Substitutions in a nanobody against an Archease domain-containing protein

The target is an Archease domain-containing protein from Acidobacteriota.

Target sequence: MAARDFEVLEHPADIGFRAFGDTLPELFARSAVAMLSIAGDPLAAEPRGEYPLHVESGDRDALMVDWLSEVLYWFDGKRIAFREFRVNEFCDTAIEAAGLGEPRTERHRSRLIVKAVTYHQLKIEQRDGLWTAEVYLDI

Starting nanobody, numbered sequentially rather than by an antibody scheme: QVQLQESGGGLVQPGGSLRLSCAASGFTSPISAMRWYRQAPGEEREFVAFINWYSGRTNYADSVKGRFTISRDNGKNTLYLQMNSLKPEDTAVYFCVATDERFNKSWGQGTQVTVSS

All structures and effects on binding described here are predicted by computation, and none has been measured.

Trial 1. R57Y, in the binder's CDR2, is expected to hurt badly. The arginine lies against S69 of a target helix and forms a salt bridge with the neighbouring E70. With tyrosine, the nanobody cannot be placed on the target reliably. The positive charge is gone, but a rigid ring may also simply fit poorly where a flexible chain lay. The starting design remains the template, the best design so far, on which the next substitution is made.

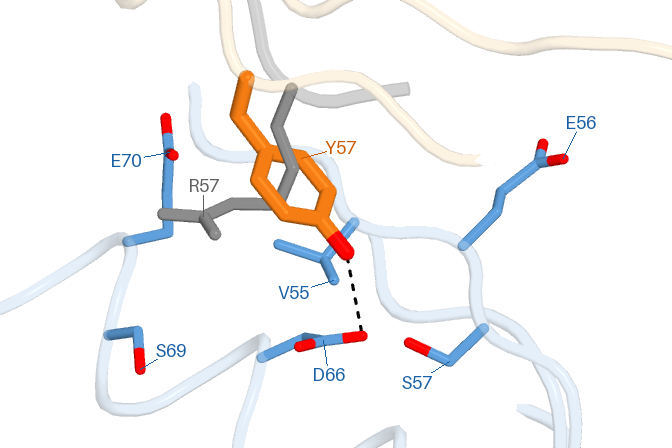
R57Y near target V55, E56, S57, D66, S69 and E70, with the old side chain in gray, the new one in orange and target residues in blue. Dashes in these pictures mark polar contacts in a single prediction; the text follows the consensus of the predictions, so the two can differ.

Trial 2. N59H, also in CDR2, is expected to help greatly. The asparagine rests on target E56 and S57, where a strand runs into a loop. Histidine keeps both contacts and adds a hydrogen bond to the backbone of target S57, although binder R35 loses its salt bridge to target E96. The ring probably covers this spot more fully while remaining polar enough for it. N59H enters the template.

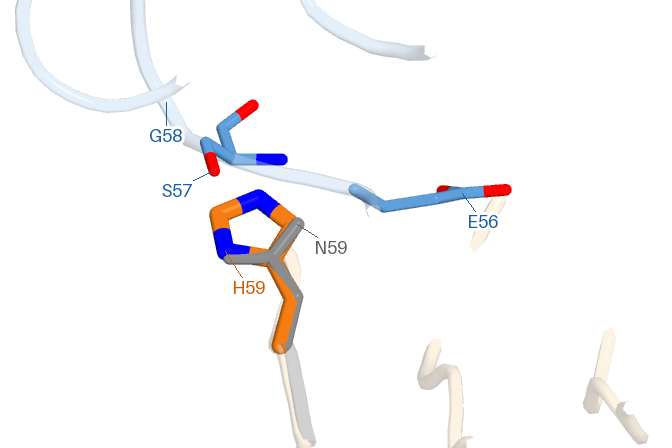
N59H beside target E56, S57 and G58.

Trial 3. The CDR2 substitution Y54I is expected to help. Tyrosine touches target P52, W74 and K78 and makes a backbone hydrogen bond with target Y73. Isoleucine retains only P52 and W74, and binder R35 no longer packs against target E56. Since the design improves while losing contacts, the likely explanation is quality of fit, with a compact hydrophobic group settling against the proline and tryptophan rings. Y54I is carried forward.

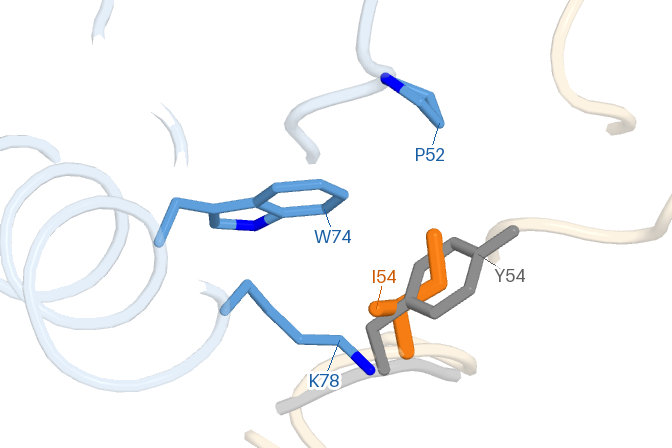
Y54I with target P52, W74 and K78.

Trial 4. In CDR3, F103Q is expected to hurt severely. The phenylalanine spans a patch of target strands, touching P52, H54, N88, E96, A97 and A98. Glutamine gives no dependable model of the complex. A flexible, polar amide is presumably a poor replacement for a broad nonpolar face, and the template keeps F103.

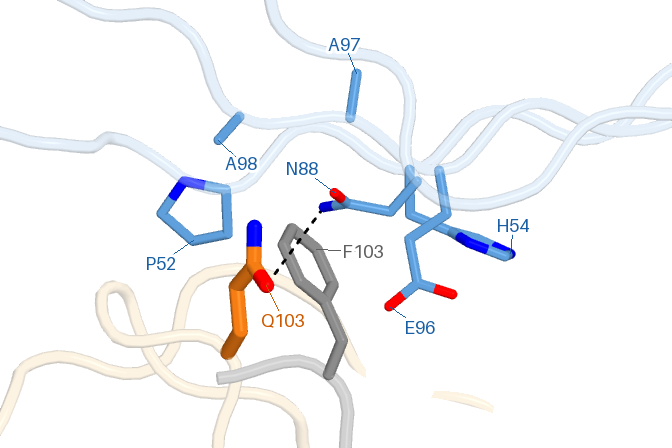
F103Q among target P52, H54, N88, E96, A97 and A98.

Trial 5. I54L is expected to hurt a great deal, even though it only exchanges one isomer for another. The binder's isoleucine contacts both P52 and W74 of the target, whereas leucine reaches only W74. Leucine branches one carbon farther from the backbone, which may leave the space beside the proline unfilled. Hydrophobicity alone does not appear sufficient here, and I54 stays.

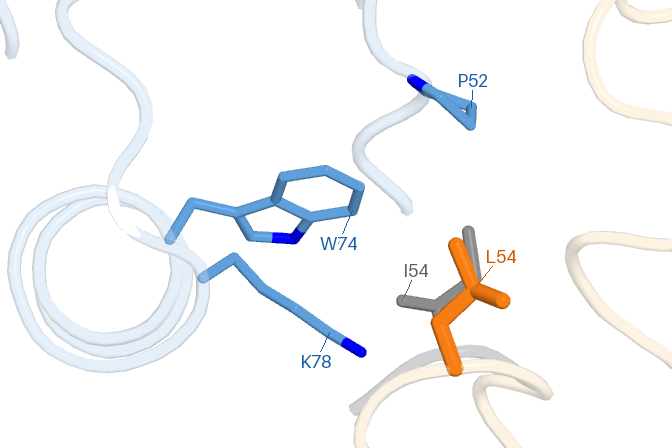
I54L with target P52, W74 and K78.

Trial 6. A large loss is predicted for D100P in CDR3. The aspartate has no persistent contact with the target, yet the proline variant has no reliable binding position. Proline restricts the backbone and removes a side chain able to accept hydrogen bonds. Either change could disturb the loop that presents binder T99, E101 and F103 to the target. The template is unchanged.

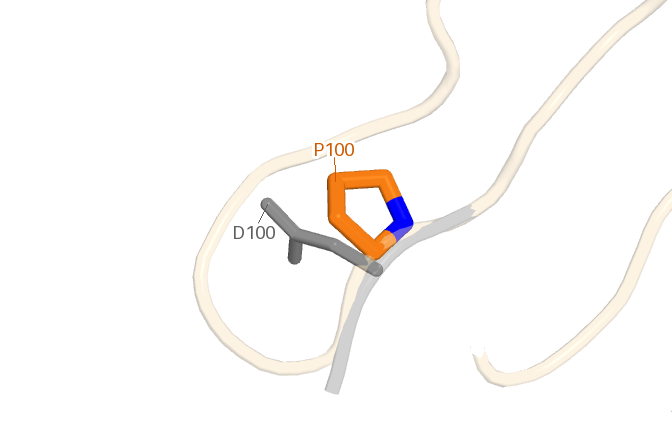
D100P overlaid on the template's pose, with no target residue near enough to draw.

Trial 7. F103S is expected to hurt heavily. Serine is far too short to cover the target patch that phenylalanine occupies, from P52 and H54 across to A98, and no trustworthy complex emerges. Together with the glutamine result, this suggests that the binder's aromatic ring is an anchor. F103 is retained.

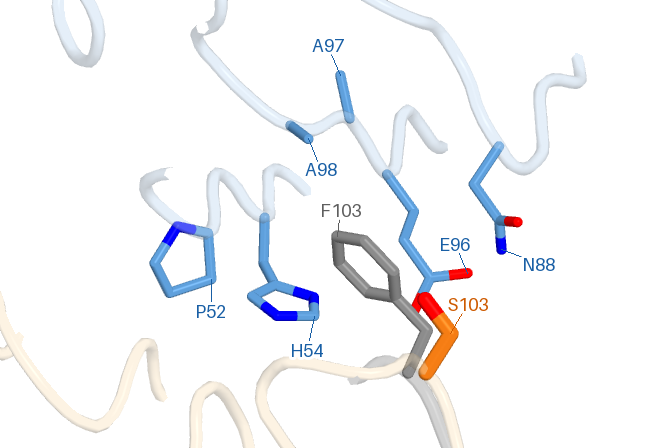
F103S overlaid on the template's pose, with target P52, H54, N88, E96, A97 and A98.

Trial 8. R57Q is expected to make little difference. The binder gives up its contact with target S69 and this position's salt bridge to target E70, while the glutamine forms a hydrogen bond with the backbone of target E56. Positive charge is therefore not essential here in the models. The poor result with tyrosine more likely reflects its bulk or rigidity. With no clear gain, the template keeps R57.

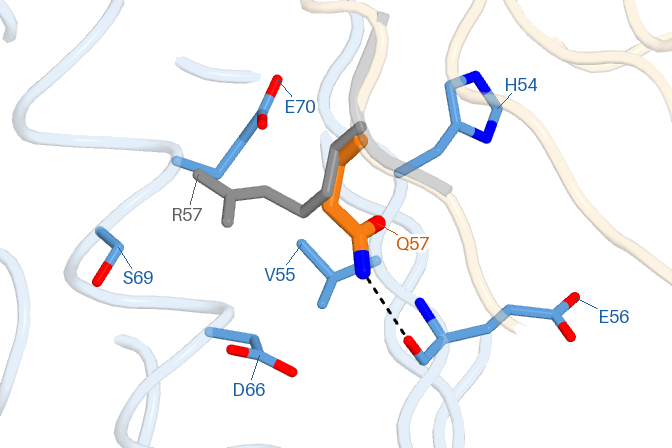
R57Q near target H54, V55, E56, D66, S69 and E70.

Trial 9. W53L, in CDR2, is expected to help. Neither tryptophan nor leucine makes a steady contact with the target, and the gains appear elsewhere. Binder R35 recovers its packing on target E56 and its salt bridge with target E96, and framework residue F47 now also touches E56. A smaller side chain may let the nanobody sit slightly differently, an indirect effect. W53L joins the template.

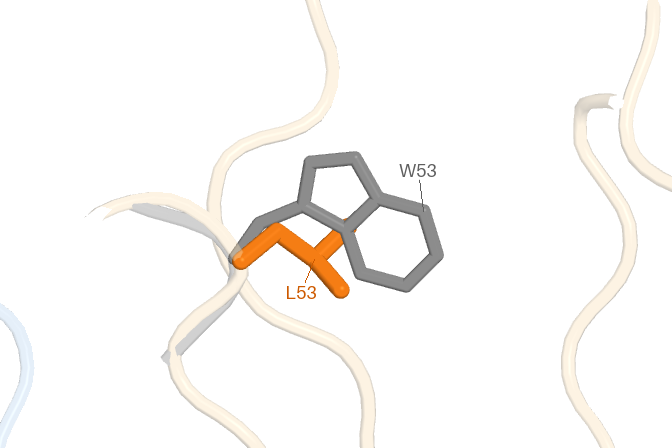
W53L, with no target residue within drawing range.

Trial 10. The CDR1 substitution S29Y is expected to be about neutral. Serine has no lasting contact with the target, and the much larger tyrosine finds none either. Added bulk seems to offer nothing without a surface to meet, so the substitution is not adopted.

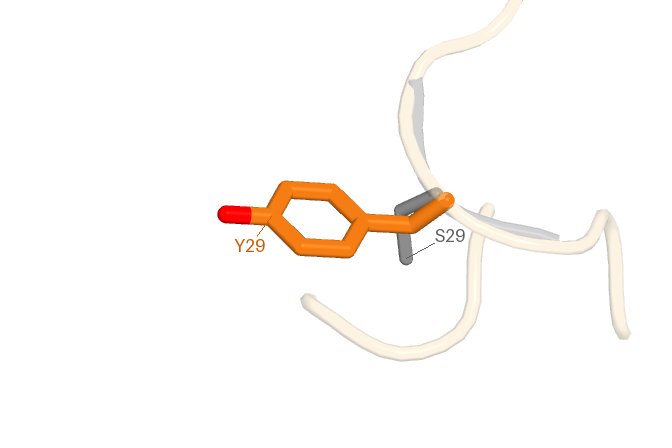
S29Y, with no target residue close enough to show.

Trial 11. T58I, in CDR2, is expected neither to help nor to hurt appreciably. Neither side chain engages the target consistently. The adjacent binder R57 gains packing against target E70, but this brings no clear benefit, and T58 stays.

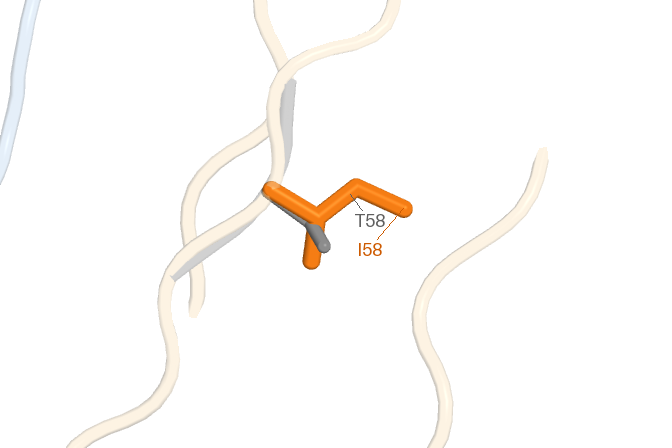
T58I, with no target residue near enough to appear.

Trial 12. S55D is expected to hurt sharply. This CDR2 serine hydrogen-bonds to target E70 and rests against target Y73. With aspartate, the complex can no longer be modelled with confidence. The substitution replaces a hydrogen-bond donor with a negative charge beside a glutamate, so repulsion is a likely cause. The template keeps S55.

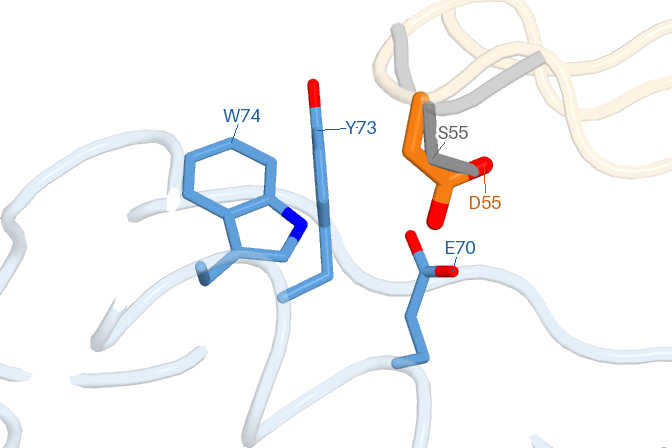
S55D overlaid on the template's pose, with target E70, Y73 and W74.

Trial 13. Little change is predicted for S32T in CDR1. Both side chains touch target P52 and hydrogen-bond to target H54. Threonine preserves the hydroxyl, and its extra methyl group seems to be tolerated without adding anything. S32 remains.

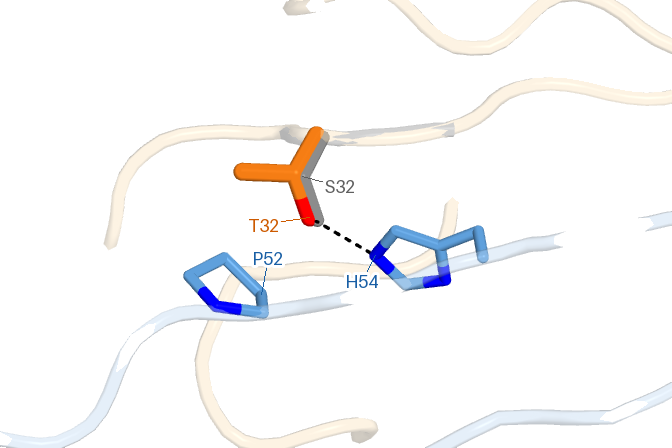
S32T beside target P52 and H54.

Trial 14. F50T, in CDR2, is expected to hurt greatly. Phenylalanine lies along the target strand over H54, V55 and E56. Threonine reaches only E56, with which it also forms a hydrogen bond. That bond apparently cannot make up for the lost coverage of the strand, and F50 is kept.

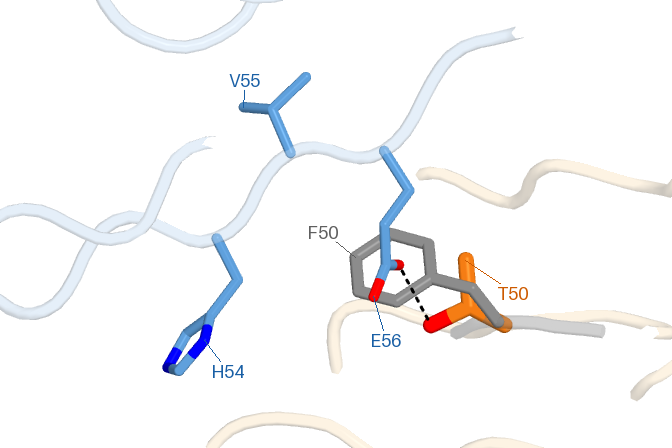
F50T against target H54, V55 and E56.

Trial 15. Although it is a conservative change, D100N is expected to hurt badly. In the current template the binder's aspartate only grazes target H54, and asparagine makes no steady contact. So small a difference in contacts does not explain the result. Since proline also fares poorly, the carboxylate may help to shape CDR3. D100 stays.

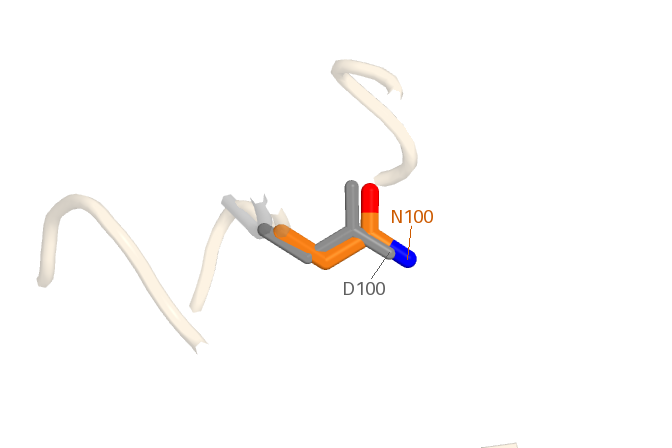
D100N, with no target residue close enough to draw.

Trial 16. I54W is expected to hurt, though less than leucine does. Tryptophan keeps the contacts with target P52 and W74, and restores both the K78 contact and the backbone hydrogen bond to Y73 seen with tyrosine. Both aromatic residues thus make more contacts than isoleucine and fare worse, which suggests that compact shape matters more here than reach. The template keeps I54.

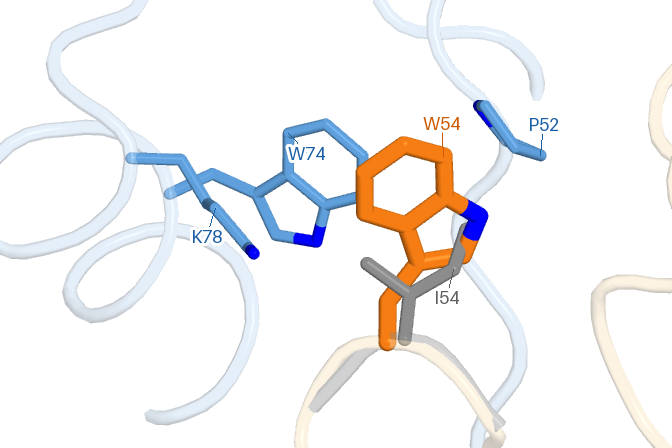
I54W with target P52, W74 and K78.

The best design overall carries W53L/Y54I/N59H. It is predicted to bind far better than the starting nanobody, and its interface is modelled with confidence.

Final sequence: QVQLQESGGGLVQPGGSLRLSCAASGFTSPISAMRWYRQAPGEEREFVAFINLISGRTHYADSVKGRFTISRDNGKNTLYLQMNSLKPEDTAVYFCVATDERFNKSWGQGTQVTVSS

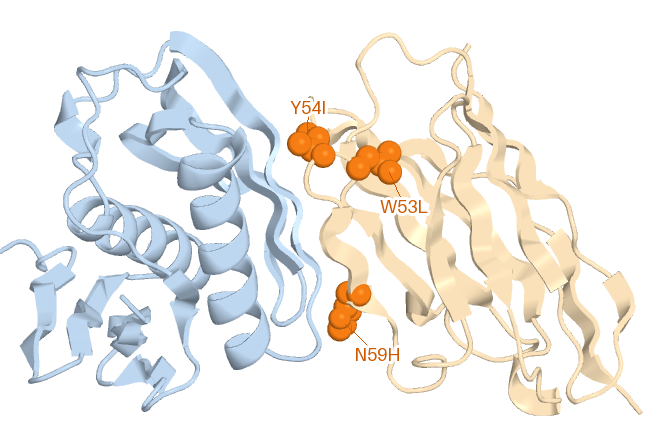
The final complex, with the target in pale blue, the binder in pale orange and the substituted side chains as orange spheres.

The predictions favor a binder that covers the target strand from P52 to E56 and reaches the helix bearing E70, Y73 and W74. Aromatic rings at binder positions 50 and 103 appear to carry much of the packing, and polar replacements are disfavored at both. Position 54 does best with isoleucine against target P52 and W74, ahead of leucine, tyrosine and tryptophan. Histidine is favored over asparagine at position 59, beside target E56 and S57, although its backbone hydrogen bond does not persist in the final model.

The target's glutamates are met by positive or neutral polar groups. Binder R35 pairs with target E56 and E96, and binder K105 with target E89 and E96, though neither was varied. Near target E70, the models favor serine over aspartate at binder position 55, and accept arginine or glutamine, but not tyrosine, at 57. Either serine or threonine at binder position 32 satisfies target H54. Residues with little or no direct contact also matter: the predictions favor leucine over tryptophan at binder position 53, and argue against replacing the aspartate at 100.